User: The target is a Clan AA aspartic protease from the TACK group.

Target sequence: MGRLYRASSCLKYRESLLSPAPVLRLKFYNVLGEEFPEEFEAPLDTGFEGSIMVTARDYEFFAVGELPRDYWRRYKTITGTIIMRVARAVVVASNKRIETYIEAPVFGIGKRLIGREFLKELVVILDGPDSSCCVGKIEAENAASLEP

Starting minibinder: QESEREEDERRLDELYEERYRLNQEKYRVRMRLKRDPGDREDQRLLREIERALERVRAALAEVREAMEQ

Structure prediction before any mutation:
Amino acid sequence: MGRLYRASSCLKYRESLLSPAPVLRLKFYNVLGEEFPEEFEAPLDTGFEGSIMVTARDYEFFAVGELPRDYWRRYKTITGTIIMRVARAVVVASNKRIETYIEAPVFGIGKRLIGREFLKELVVILDGPDSSCCVGKIEAENAASLEP
Amino acid sequence: QESEREEDERRLDELYEERYRLNQEKYRVRMRLKRDPGDREDQRLLREIERALERVRAALAEVREAMEQ
């Protein structure tokens, strides 16, 4: 028997080109402890190796925590290499405080995506029949206490 | 053409390096101001840093626009 999980913080999938996409809603803080003033919602993308991609406009809020260029990231795509600026940030998801990075391309507008580096910090539950994306918690050792 | 591109790329690199330095200084000043919010020298220094960051941001926008043509 594996671990027992309880779903929380659920959002319905969002419309996309072919199939609805799972999304998460996150709170961010920059290195100064200032909260990002907009609601942040982004689809999950397990094909993105990095943490959280944001738009160039979003990134300005985090630039005070930007890393030296030596730590900027490169991603190979079928059309070439994309260079990503990287800044430190703190994310709060389901009351868990996570220190991580946010990334935006050097050129172009960018987009909002949640990648594998960030997802390793969460249990995420994709409920296809309900079209719900939830953050999960491991049940306490008293799993039997779920009985009425 | 090619020489202009190389100059633009060098200018872009210099601007990003300056932005990094200014942001490091901004961080240090802001952390001092958290401990002593009334420090008038740090308040003045923060305003100067923010003005410099605005100039760098504008310069970056100009270089990026030129490189897209």

All structures and binding outcomes here are computed, not measured. How does Y16→V + N23→L + R30→Q in the binder affect the favourability of binding?

Expert: It is predicted to fall sharply. In the parent sequence, Y16 rests against target W72, R85 and V106, N23 hydrogen-bonds to the target's A63 backbone, and R30 pairs with target E34. The substitutions remove a ring, a hydrogen-bonding amide and a charge, but the variant has no reliable pose to show which loss matters.

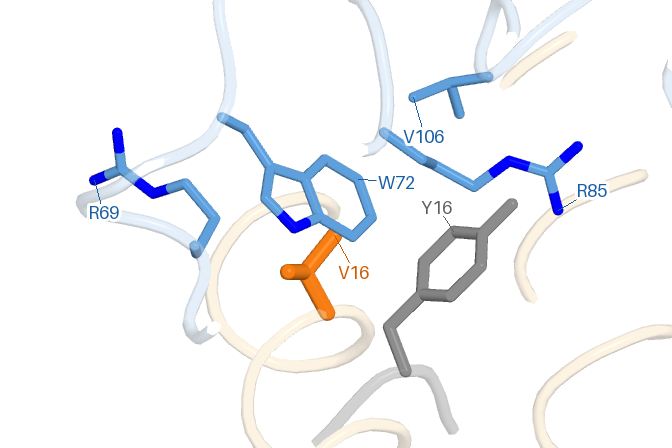
Y16→V beside target R69, W72, R85 and V106, with the old side chain gray, the new one orange and target residues blue. Dashes in these pictures mark polar contacts in a single prediction; the discussion ignores those that don't recur across predictions.

User: Would Y20→R + K34→V strengthen the binder's grip?

Expert: No, the modelled grip is far weaker, and its geometry uncertain. Binder Y20 lies against target L67 and P68, a nonpolar patch that probably suits a ring better than arginine. Valine also cannot reproduce binder K34's side-chain hydrogen bond to the target's L32 backbone.

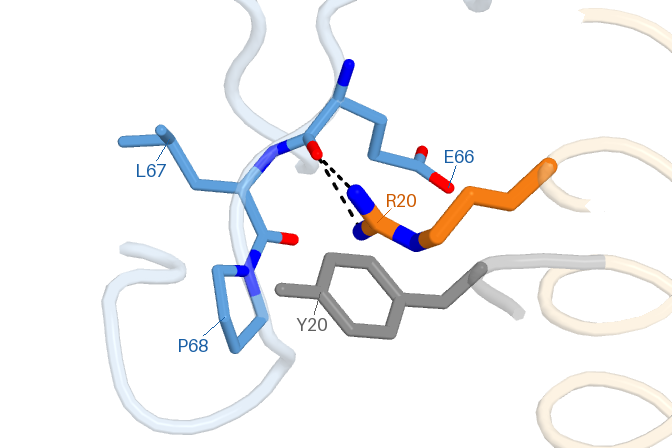
Y20→R near target E66, L67 and P68.

User: Is Y20→I + N23→D an improvement or a regression over the parent sequence?

Expert: A large predicted regression, with no dependable placement. Isoleucine may cover target L67 and P68 less well than tyrosine, while aspartate cannot donate asparagine's hydrogen bond to target A63.

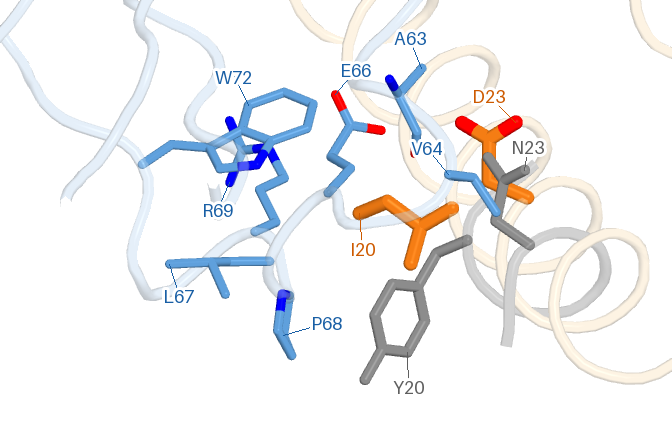
Y20→I + N23→D with target A63, V64, E66, L67, P68, R69 and W72.

User: What would you expect from Y16→F + Y27→M?

Expert: Expect much weaker binding. Binder position 16 keeps its ring but loses its hydroxyl, and position 27 loses the ring that meets target V31 and L32. The new contacts are uncertain, and this variant cannot separate the two effects.

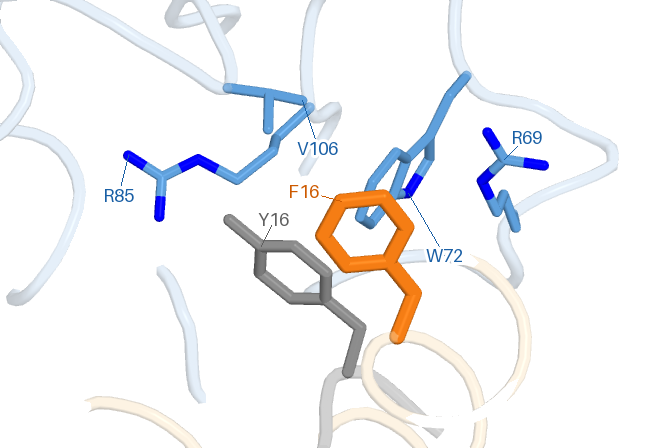
Y16→F among target R69, W72, R85 and V106.

User: What does N23→R + K26→Y do to the favourability of binding?

Expert: It drops steeply in the prediction. Both original residues touch target V64, and binder N23 also bonds to the neighbouring target backbone. Bulkier replacements may not fit there, though no trustworthy pose confirms this.

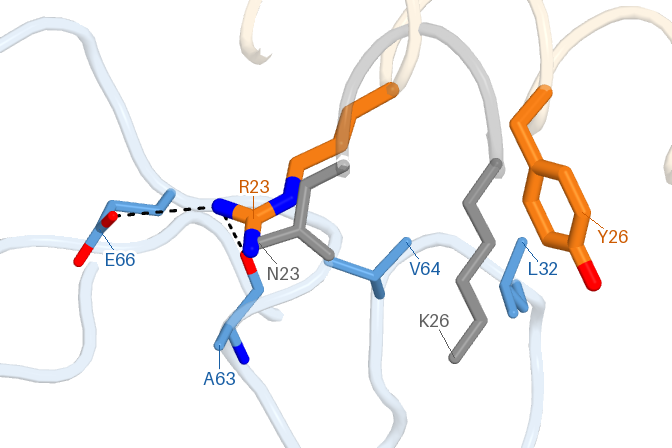
N23→R + K26→Y near target L32, A63, V64 and E66.

User: Would D13→Q + R57→Q tighten the grip?

Expert: No, the predicted grip weakens. Binder D13 forms a salt bridge with target R69, while binder R57 only grazes target E60. Losing the bridge is a plausible cause, but both charges disappear together and the variant's placement is unclear.

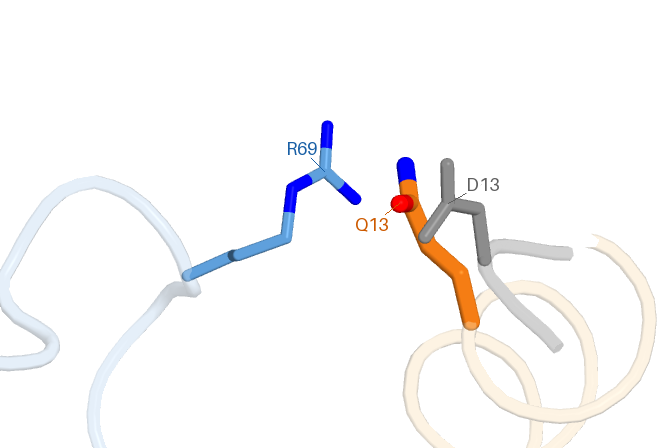
D13→Q beside target R69.

User: Is R10→A + E14→R + R28→N a step forward or back?

Expert: Neither; it is predicted to perform on par, so the parent sequence stays. These binder positions make no lasting target contact before or after, which probably explains why their charges can change.

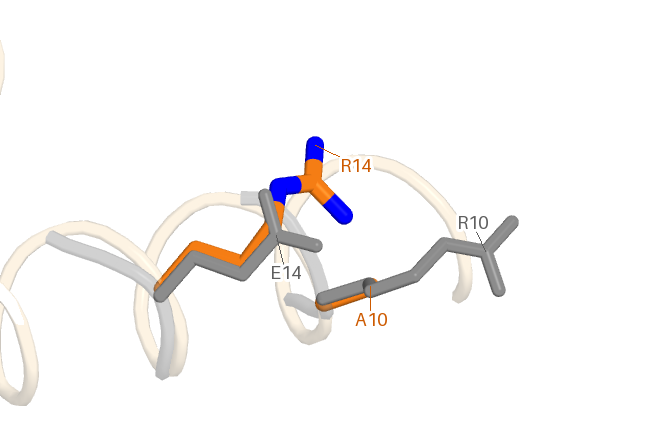
R10→A + E14→R, with no target residue close enough to draw.

User: What should I expect with D13→E + N23→S?

Expert: Expect far weaker binding, without a well-defined pose. Glutamate keeps the charge that pairs with target R69 but extends its reach, while serine may be too short to bond to target A63. Either could upset the geometry.

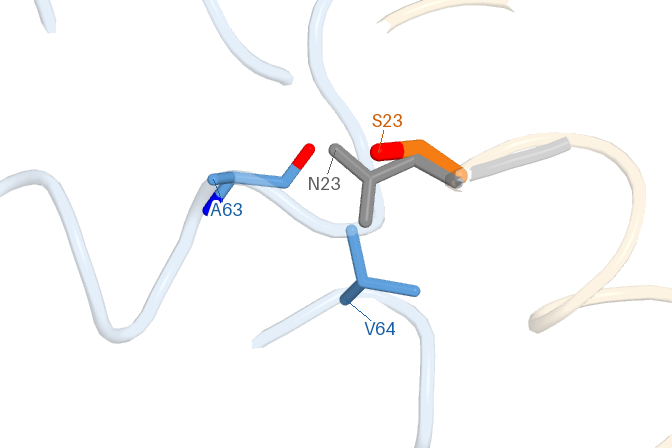
N23→S near target A63 and V64, with the variant laid onto the parent's pose.

User: How does the favourability of binding respond to E14→R + Y16→F?

Expert: It rises greatly in the prediction, and this variant becomes the parent sequence. Binder position 14 still has no steady contact. F16 keeps target W72 and V106, leaves R85, and gains R69 and F107.

Nearby contacts shift too. Binder R19 gives up its salt bridge with target E66 and leans on target R85, binder N23 trades target A63 and V64 for a hydrogen bond to E66, and binder Y27 reaches target V64. Losing the hydroxyl may let the ring settle into a largely nonpolar patch, although E14→R could contribute. This also casts suspicion on Y27→M in the earlier pairing.

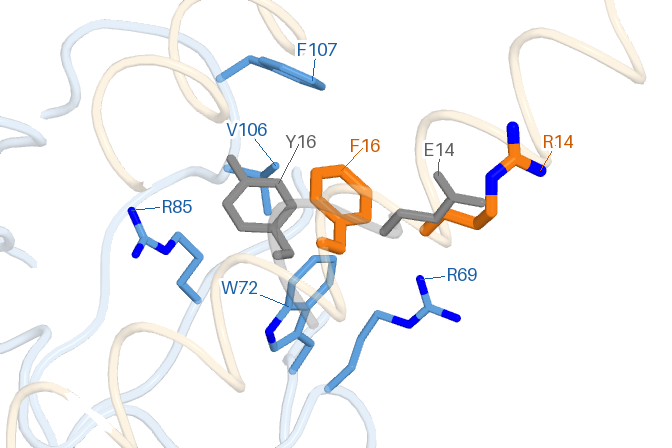
Y16→F + E14→R with target R69, W72, R85, V106 and F107.

User: Would D13→A + K34→R strengthen the hold on the target?

Expert: No, the computed hold is much weaker. Binder R34 keeps the hydrogen bond to the target's L32 backbone, but A13 only brushes target R69 and cannot form the salt bridge. A bridge between binder R57 and target E60 also disappears, so lost charge pairing is the likely cost.

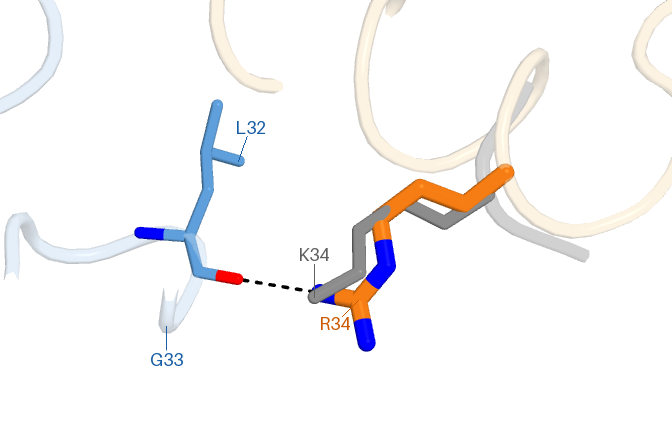
K34→R beside target L32 and G33.

User: Does E25→Q + R64→M improve on the parent sequence or fall behind it?

Expert: It is a predicted improvement, and both substitutions carry forward. Binder position 25 has no stable contact either way, while binder position 64, on the second helix, touches target F107 before and after. Methionine may suit that aromatic neighbour while removing positive charge from the vicinity of target R85, but its effect is not isolated.

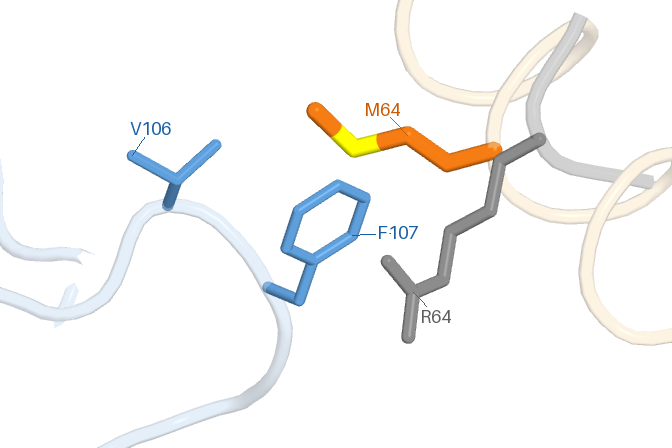
R64→M beside target V106 and F107.

User: What would you expect if R19→Q + Y20→L + Y27→E were applied?

Expert: Expect a large loss of binding. In the parent sequence, R19 meets target R85, Y20 covers target L67 and P68, and Y27 covers target V31, L32 and V64. The variant cannot be placed reliably, but removing two rings and bringing a carboxylate to a hydrophobic patch is probably costly.

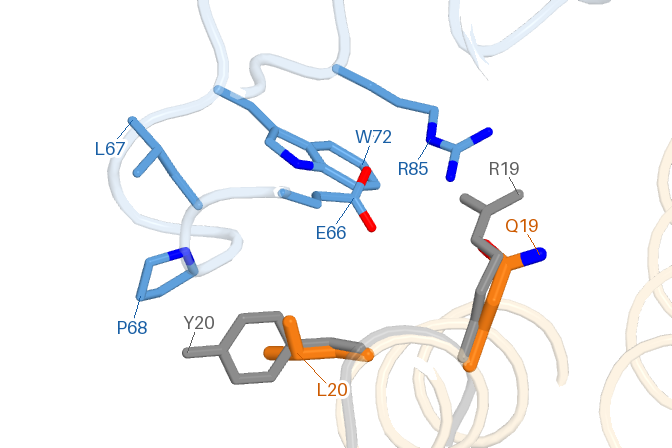
R19→Q + Y20→L overlaid on the parent's pose, with target E66, L67, P68, W72 and R85.

User: How is the favourability of binding affected by R30→K + M31→I + E68→M?

Expert: It is predicted to go up, making this the new parent sequence. Binder K30 preserves the salt bridge with target E34, and both K30 and I31 keep contact with target L32. Binder position 68 still has no steady partner, while Y20 gains contact with target E66. A better fit around target L32 is possible, but such similar contacts do not clearly explain the gain.

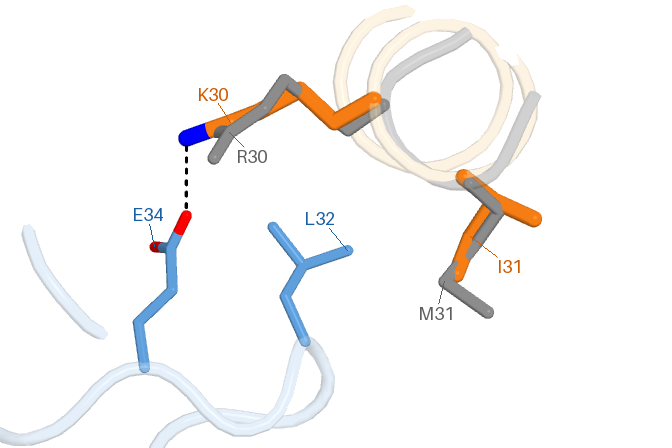
R30→K + M31→I near target L32 and E34.

User: Would K34→R + E54→A give a firmer grip?

Expert: No, modelled binding stays roughly where it is, and neither substitution is kept. Arginine makes lysine's hydrogen bond to the target's L32 backbone, and binder position 54 has no regular contact in either form. This suggests that D13→A drives the loss in its pairing with K34→R.

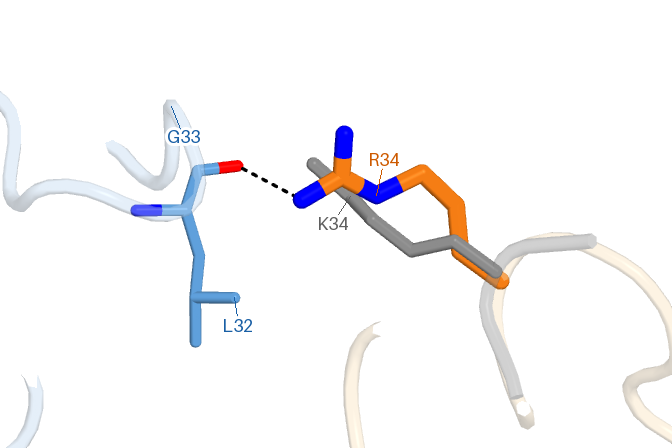
K34→R with target L32 and G33.

User: Is D13→N + R19→W an improvement or a regression?

Expert: A severe predicted regression, with no convincing pose. Asparagine resembles binder D13 in size but lacks the charge to pair with target R69. Tryptophan may also crowd the spot where binder R19 lies against target R85.

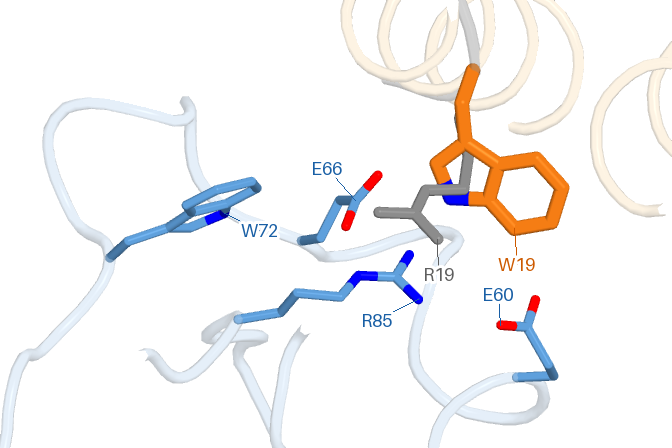
R19→W superimposed on the parent's pose, near target E60, E66, W72 and R85.

User: What do you expect from Y27→W + M64→F?

Expert: Expect binding to weaken greatly. Binder Y27 fits against target V31 and L32, and binder M64 against target V106 and F107. Both replacements are hydrophobic but bulkier, so shape may be the problem, although the new contacts are unresolved.

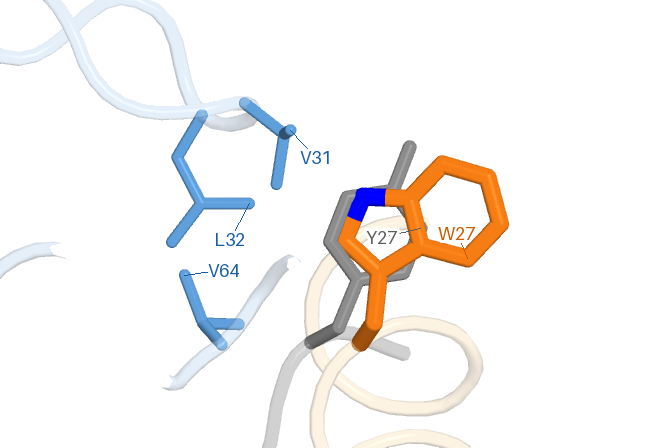
Y27→W near target V31, L32 and V64.

User: Does Q24→E + K30→H make binding more or less favourable?

Expert: Far less favourable, by prediction. Binder H30 still touches target L32 but loses the salt bridge with target E34. Binder position 24 loses its faint contact with target E66, possibly through charge repulsion.

Elsewhere, binder I31 leaves target L32 and binder D13 rests against target R69. Binder R19 returns from target R85 to E66, and binder N23 from target E66 to the A63 backbone. Either substitution could drive this rearrangement.

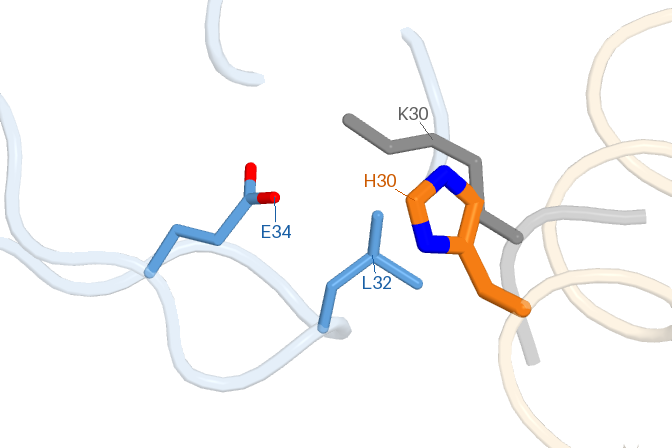
K30→H beside target L32 and E34.

User: Would E50→N + E62→A strengthen the grip?

Expert: No, predicted binding is about the same, and the parent sequence stands. Both positions lie on the binder's second helix, with no persistent target contact before or after.

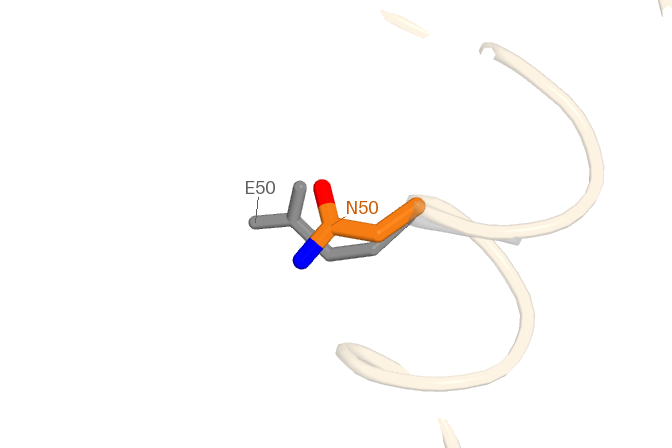
E50→N, with no target residue near enough to show.

User: Which design is best overall, and what does this target want from a binder?

Expert: The best design carries E14→R + Y16→F + E25→Q + R30→K + M31→I + R64→M + E68→M. It has a confidently modelled interface and is predicted to bind far better than the start.

Final sequence: QESEREEDERRLDRLFEERYRLNQQKYRVKIRLKRDPGDREDQRLLREIERALERVRAALAEVMEAMMQ

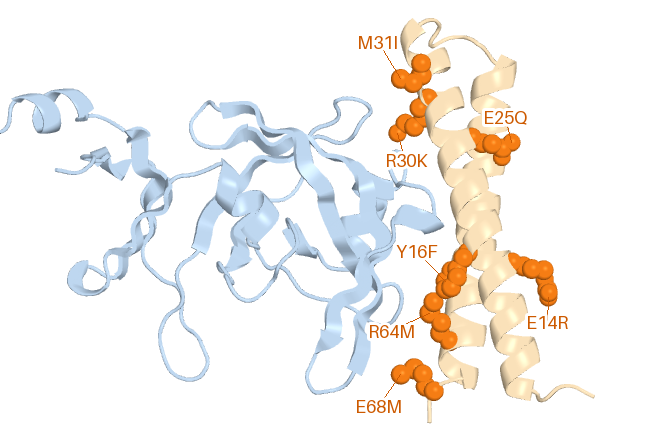
The whole final complex, with the target pale blue, the binder pale orange and side chains that differ from the start as orange spheres.

The predictions favour a row of aromatic rings along the binder's first helix: F16 against target R69, W72 and V106, Y20 against target E66, L67 and P68, and Y27 against target V31 and L32. Moderately sized nonpolar residues flank them, with binder L12 on target F107, binder I31 on target L32, and binder M64 on target V106 and F107.

Around these, the predictions favour aspartate at binder position 13 for target R69, asparagine at 23 for target E66, and lysine or arginine at 30 and 34 for target E34 and the L32 backbone, respectively. Several positions away from the interface tolerate changes in charge.

Because every variant combines substitutions, these individual preferences remain inferences. The predictions argue against neutralising binder position 13 or 30, replacing N23, removing the rings at 16, 20 and 27, or forcing bulkier aromatics into positions 19, 26, 27 and 64.